The target is a DUF2604 domain-containing protein from Hyphomicrobiales.

Target sequence: MKKPDKTSPEATAHATGSKNKVTLTIVVNGEPVSVEANLNAPLNTVITKALAESGNVGQPPENWELKDEAGNVLDASKKIGDLGLASGVKLFLSLKAGAAG

Starting nanobody, numbered sequentially: QVQLVETGGGLVQAGGSLRLSCAASGRNSSNLIMAWFRQAPGTEREFVALINNDGETLYADSVKGRFVISRDNDKNMAYLQMNSLKSEDTAIYYCGAIRGTGIIGLERKEFYHYWGQGTQVTVSS

Predicted complex (target, then binder):
């Protein structure tokens, strides 16, 4: 059994065609949540949604940061569509250094 | 911490019906997007149907009109009613889940974090 389980060339823009939405996986304290977001909205809207969906209410959204899998902190003021995020990517949401003490 | 258990698989003659159930339990098992995938020997796990917490659904083209996904939020269950079964529906059926919102792109198995162990469906001619 071979596994040509990847259709390696396909970036489809289906989520960006007639729909301005993307689905992201946001990991909050080890718990992944699915967040539907608008490509024209700032990334910080994803922070707010992920905190609500995960029940994290102790700190305001501005005390949290999103990182990619490599640990790079993403600029939450940018539009989601400008960040080049692939559908299905995992981003990691954690408190900024010093915010939790 | 979310655990998923599939039930309802078995042997059925072509043209027959089965109903699969997926029970979700554990901490944070509310607000789930729930989906069915299936895998036949020698193939990838392929999308069958999903239902999100708002009741929106999506089906693979190969099952539209024959399968119906539904949910019971009070019991934290998803169901897959499979009618007019064909031999090519023979597979292990897996329940997948993730907390949150959305529907776009969620036919891809990579979006699902929690998985059951699967239940075998065998359709004989």
């Amino acid at each position: 059994m071979k596994k040509p389980d990847k259709t390696s060339p396909e970036a489809t823009a289906h989520a960006t065609g007639s729909k301005n939405k993307v689905t992201l996986t946001i990991v909050v304290n080890g718990e992944p949540v699915s967040v539907e977001a608008n490509l024209n909205a700032p990334l910080n809207t994803v922070i707010t949604k992920a905190l609500a969906e995960s029940g994290n209410v102790g700190q305001p959204p501005e005390n949290w940061e999103l990182k990619d899998e490599a640990g790079n902190v993403l600029d939450a003021s940018k539009k989601i569509g400008d960040l080049g995020l692939a559908s299905g990517v995992k981003l990691f949401l954690s408190l900024k250094a010093g915010a939790a003490g | 911490q979310v655990q998923l258990v599939e039930t309802g698989g078995g042997l059925v003659q072509a043209g027959g019906s089965l109903r699969l159930s997926c029970a979700a339990s554990g901490r944070n098992s509310s607000n789930l997007i729930m989906a069915w995938f299936r895998q036949a020997p020698g193939t990838e796990r392929e999308f069958v149907a999903l239902i999100n917490n708002d009741g929106e659904t999506l089906y693979a083209d190969s099952v539209k009109g024959r399968f119906v996904i539904s949910r019971d939020n009070d019991k934290n269950m998803a169901y897959l009613q499979m009618n007019s079964l064909k031999s090519e529906d023979t597979a292990i059926y897996y329940c997948g889940a993730i907390r949150g919102t959305g529907i776009i792109g969620l036919e891809r198995k990579e979006f699902y974090h929690y998985w059951g162990q699967g239940t075998q469906v065998t359709v004989s001619s």

The structures and binding effects described here, however plausible, were computed rather than measured.

## Variant 1

E107N+R108P improved the predicted affinity. Both positions lie in the binder's CDR3 loop. R108 had only grazed target S87 and G88, and neither new residue made a lasting contact.

The gain probably arose indirectly, perhaps because proline restricted the loop's shape. Binder G102 gained backbone hydrogen bonds to target S34, and binder T101 bonded to target E53, although other contacts with target E53 and V33 were lost. This variant became the parent.

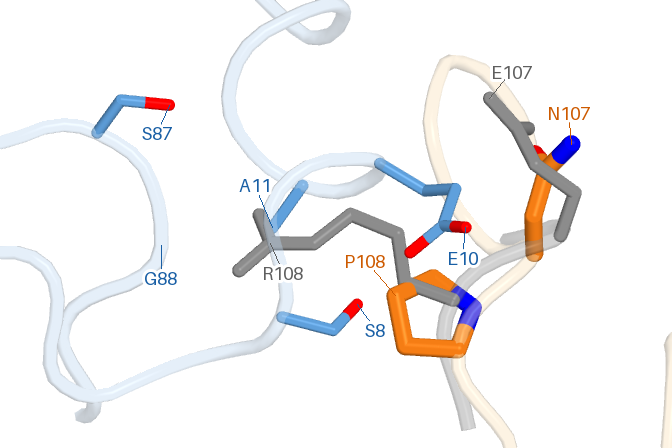
E107N+R108P near target S87 and G88, with old side chains gray, new ones orange and target residues blue. In every panel, a dashed line is a polar contact in that particular model; the text goes by what most predictions agree on, which may be fewer bonds.

## Variant 2

Consider N31H+N53R+R99L, which was predicted to hurt binding badly. Binder H31 in CDR1 added hydrogen bonding and packing with target E53, and R53 in CDR2 formed a salt bridge to the same glutamate. In CDR3, L99 traded arginine's salt bridge with target E31 for packing against target E31, V33 and S54.

The binder also shifted, and its I98 came away from target P32 and S34. The contacts did not reveal which edit was responsible, and the parent was kept.

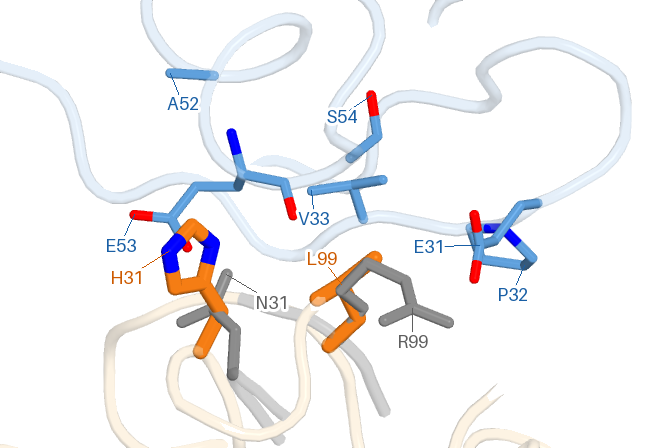
R99L and N31H beside target E31, V33, E53 and S54.

## Variant 3

Weaker binding was computed for S29F+P108R+Y112W. Neither new aromatic side chain engaged the target. With arginine back at 108, the binder moved and lost the hydrogen bonds that its T101 and G102 had gained in variant 1. That fits a shaping role for proline, though the edit was not isolated.

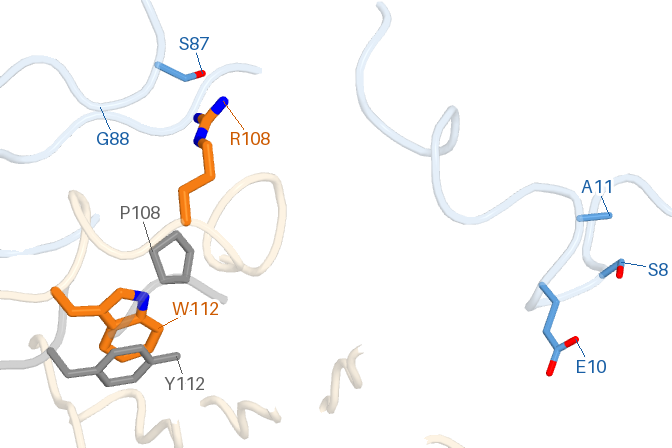
P108R and Y112W, with target S87 and G88.

## Variant 4

Predicted affinity for G100D+G102S+G105L was severely compromised. No reliable binding arrangement emerged once these CDR3 glycines were replaced. In the parent, G102 had bonded through its backbone to S34 in a target strand. Glycine allows close approach and unusual backbone angles, which this loop may have needed.

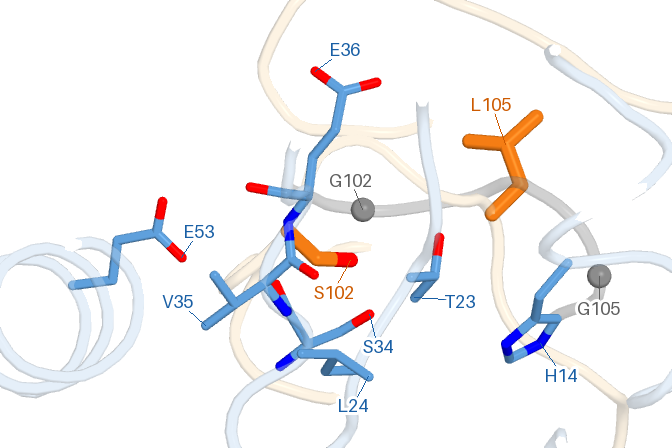
G102S and G105L laid onto the parent's pose, near target T23, S34 and E36.

## Variant 5

Next came N31L+T101R+G105L, expected to hurt binding greatly. Binder N31 and T101 had both hydrogen-bonded to target E53, and T101 had also paired with the backbone of target S34. Larger side chains may have crowded this region, but the variant could not be placed well enough to tell.

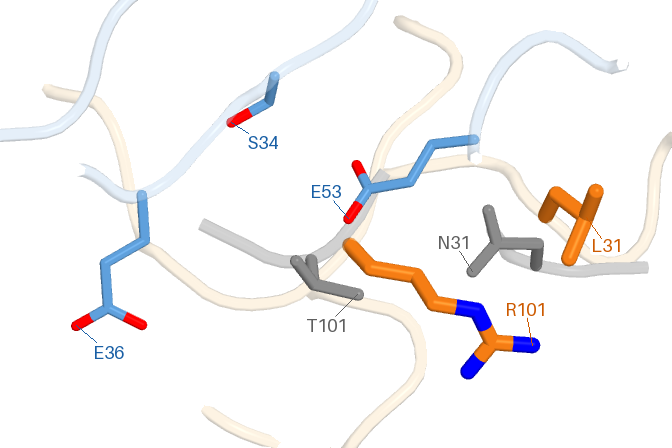
T101R and N31L beside target S34, E36 and E53.

## Variant 6

For N31Q+I103V+Y114H, computed binding was much weaker. In the parent, N31 had bonded to the backbone of target E53, I103 had brushed target T23, and Y114 had bonded to target E31. Changing a side chain's reach can break such bonds, but no dependable structure was available to explain the loss.

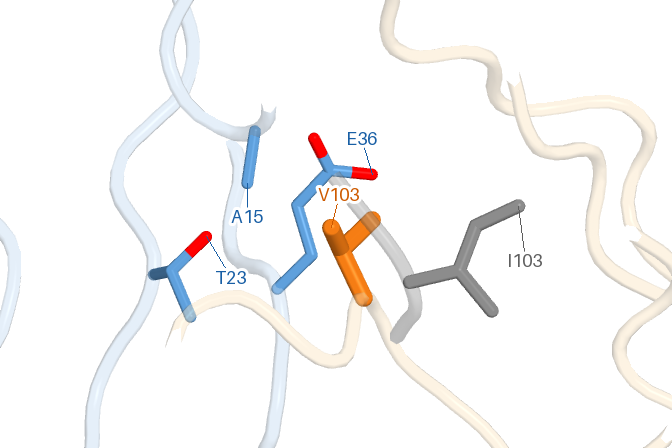
I103V near target A15, T23 and E36.

## Variant 7

Modelled affinity for R99M+G102S+L106V fell sharply, and the binder's placement became uncertain. Methionine could not reproduce the salt bridge from binder R99 to target E31, and serine again replaced the glycine beside target S34. Binder L106 had made only glancing contact. How the edits shared the blame remained unclear.

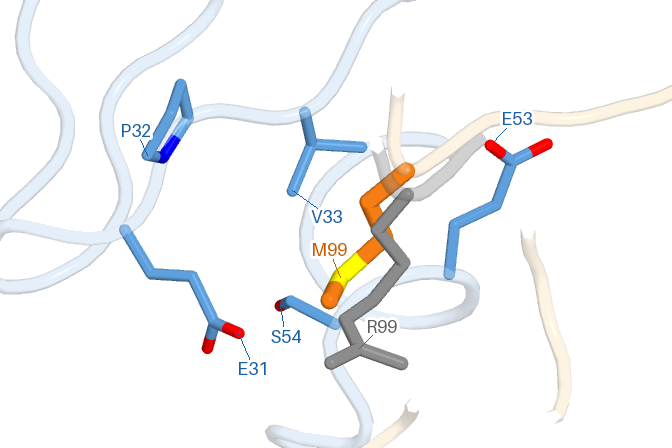
R99M near target E31, V33 and S54.

## Variant 8

Take N31H+N53R+I104R, which was predicted to help binding. Binder H31 hydrogen-bonded to target E53, and binder R53 formed a salt bridge with it where asparagine had made no steady contact. In CDR3, R104 kept the backbone hydrogen bond to target T23 and added a salt bridge to target E36. Binder R99 also gained packing against target E31 and V33.

Added positive charge plausibly suited these acidic residues. All three edits passed into the new parent.

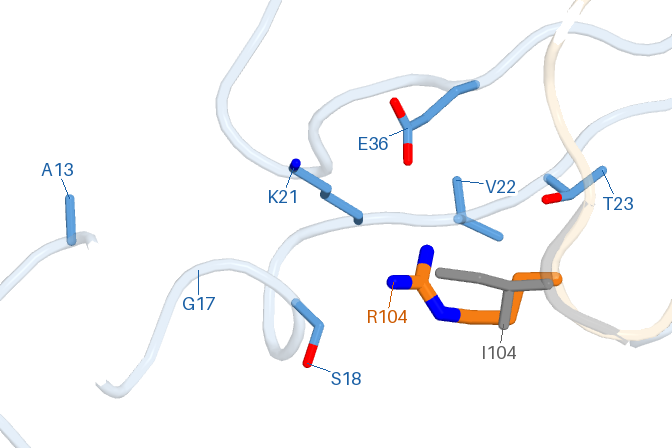
I104R near target K21, T23 and E36.

## Variant 9

Much weaker binding was computed for N28D+G100N+G102R, with no trustworthy complex. Binder N28 in CDR1 had bonded to the backbone of target E53, and an aspartate there might be repelled by that glutamate. Replacing both glycines may also have obstructed CDR3's approach to target S34.

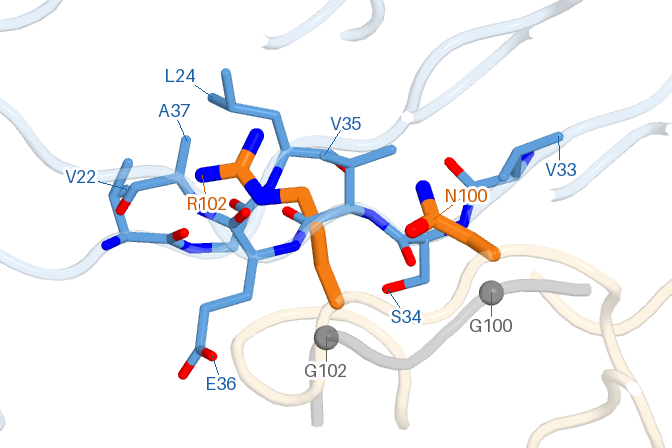
G102R and G100N laid onto the parent's pose, near target T23, V33, S34 and E36.

## Variant 10

G102A+H113Y compromised the predicted affinity. Binder A102 kept the backbone bonds to target S34 and added packing against target T23, V35 and E36. Binder Y113 lay against target E31 and P32, as histidine had.

However, binder I98 lost its contact with target S34. Even a methyl group at 102 may have disturbed the loop's fit, though the tyrosine could also have contributed.

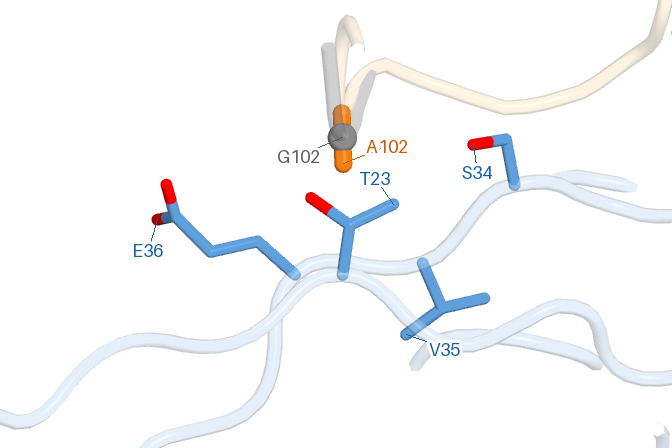
G102A beside target T23, S34, V35 and E36.

## Variant 11

Now consider T57E+R99L+Y112W, which helped modelled binding. Binder positions 57 and 112 made no steady target contact before or after. L99 gave up the salt bridge to target E31 but kept its backbone bond to target S34 and nestled against target E31, V33 and S54. In CDR1, N28 and H31 gained bonds to the backbone of target S54 and E53, respectively.

This became the parent. It contained every edit from the unfavorable variant 2, suggesting that their value depended on the rest of the binder.

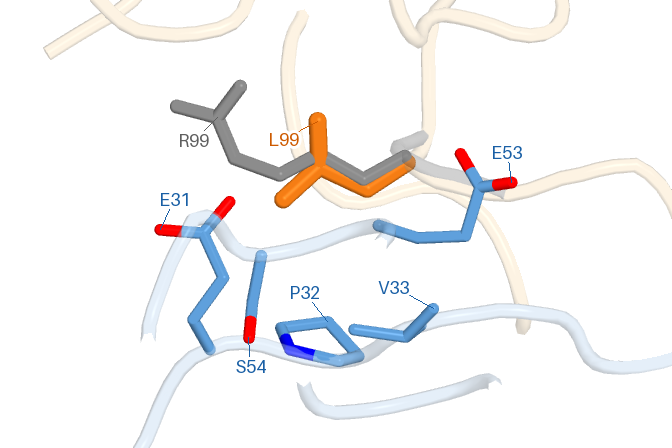
R99L beside target E31, V33 and S54.

## Variant 12

Computed binding for L99R+H113Y was far weaker. Binder R99 recovered the salt bridge to target E31, and Y113 added packing against that same residue. Yet the binder shifted, and its CDR1 lost the newly gained bonds to the target backbone, with N28 switching to target E53. The salt bridge apparently did not offset this rearrangement. H113Y had also appeared in variant 10, so arginine alone could not be blamed.

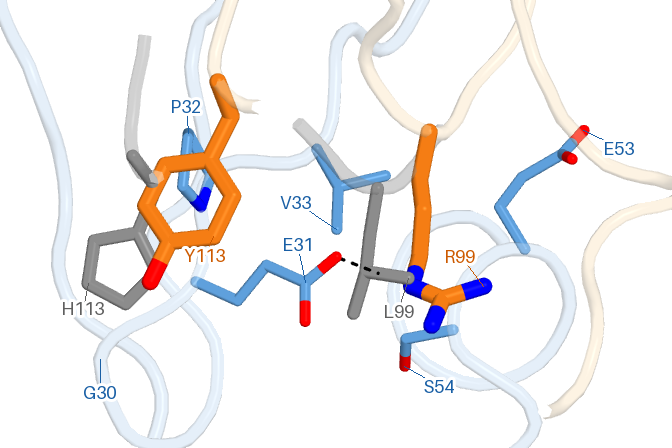
L99R+H113Y near target E31, P32, V33 and S54.

## Variant 13

Expected affinity for I98F+G102S+R104T dropped steeply, and no convincing complex formed in the prediction. Phenylalanine may have been too bulky where binder I98 met target P32 and S34. Binder R104 had bonded to target T23 through its backbone, as threonine could in principle, while the loss of G102 was again a suspect.

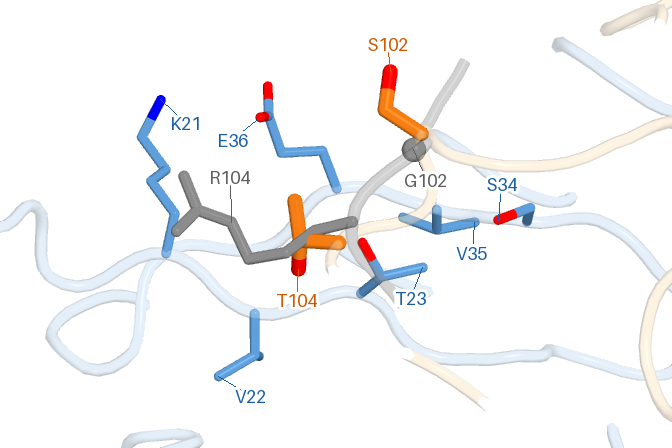
R104T and G102S laid onto the parent's pose, near target T23, S34 and E36.

## Variant 14

Turn to H31R+H113G, predicted to hurt binding severely. Binder R31 still rested against target E53 but lost histidine's hydrogen bonds, suggesting that geometry mattered more than positive charge here. Binder G113, lacking a side chain, only skimmed target P32. The binder moved, and its F111 left target G88.

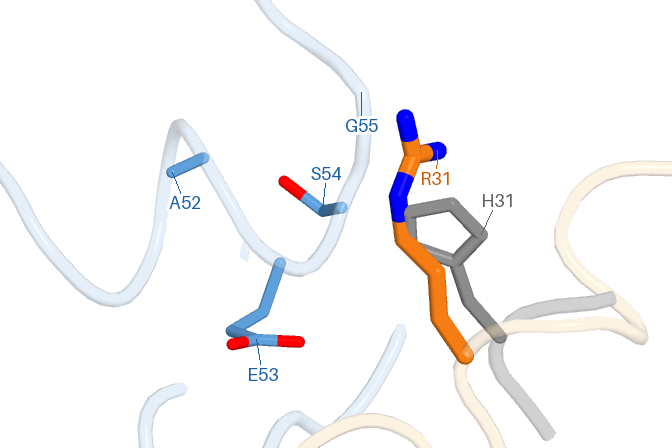
H31R beside target A52, E53 and S54.

## Variant 15

Far weaker binding was computed for G100T+L106G+F111Y. Binder G100 and L106 had touched the target only lightly, while F111 had lain against target G88. Altered loop flexibility or the added hydroxyl at 111 might have interfered, but the variant's position was too uncertain to say.

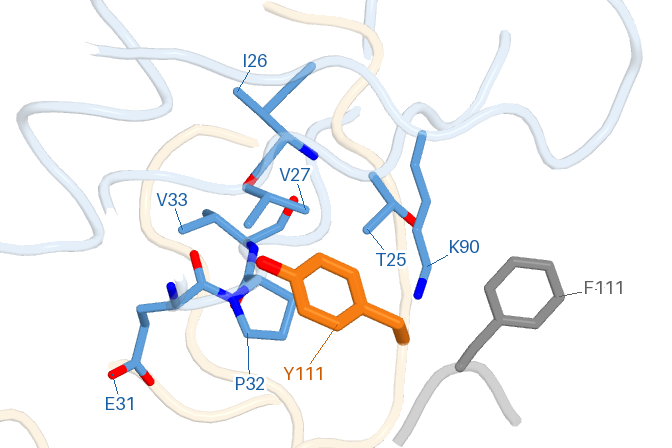
F111Y laid onto the parent's pose, near target T25, P32 and K90.

## Variant 16

Predicted affinity for R27V+L99I+F111W was heavily compromised, with no credible placement on the target. R27 in CDR1 had been peripheral. Isoleucine branches closer to the backbone than leucine and may have fitted poorly against target V33 and S54, while tryptophan may have been too large beside target G88. The parent was kept.

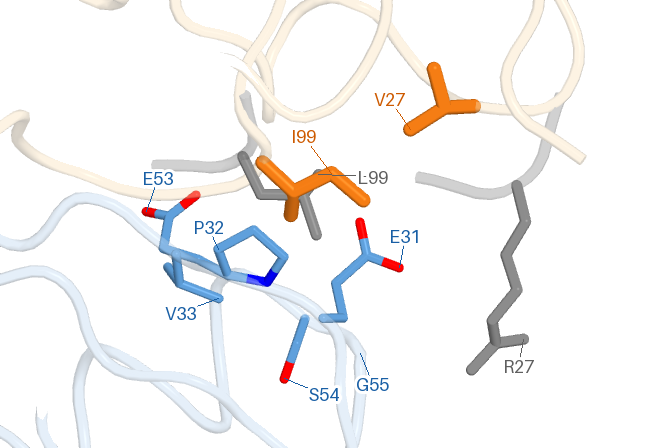
L99I and R27V near target E31, V33, S54 and G55.

## The resulting design

Variant 11 was the best overall, with far better predicted binding than the start. It carried N31H+N53R+T57E+R99L+I104R+E107N+R108P+Y112W.

Final sequence: QVQLVETGGGLVQAGGSLRLSCAASGRNSSHLIMAWFRQAPGTEREFVALINRDGEELYADSVKGRFVISRDNDKNMAYLQMNSLKSEDTAIYYCGAILGTGIRGLNPKEFWHYWGQGTQVTVSS

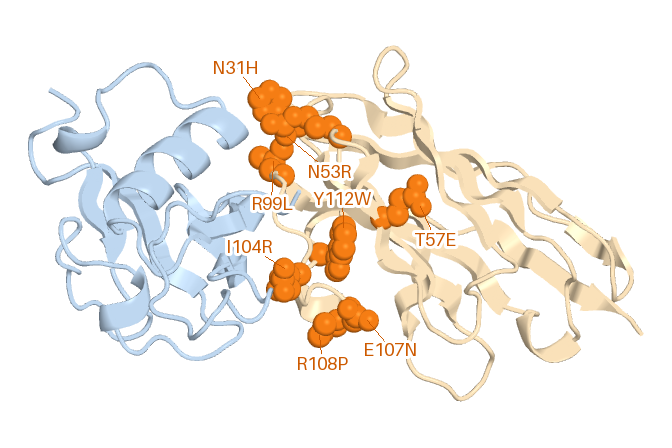
The final complex, with the target pale blue, the binder pale orange and side chains changed from the start as orange spheres.

## What this target wants

The predictions favored a CDR3 whose backbone bonded to the target's strands, with binder L99, T101 and G102 meeting target S34 and binder R104 meeting target T23. Hydrophobic side chains at binder 98 and 99 covered target E31 through S34, with leucine at 99 favored only in some backgrounds. Rings completed the patch: binder F111 against target G88, binder H113 against target P32, and binder Y114 hydrogen-bonded to target E31. Proline at binder 108 may have helped shape the loop.

On the helix, target E53 was best served by a hydrogen-bonding histidine at binder 31 and a positively charged arginine at binder 53. The salt bridge from binder R104 to target E36 did not persist in the final design.

The predictions argued against replacing binder G100 or G102, enlarging I98 or F111, or exchanging H113, although each such edit was tried only alongside others. They favored preserving the close backbone fit over adding contacts that displaced the binder.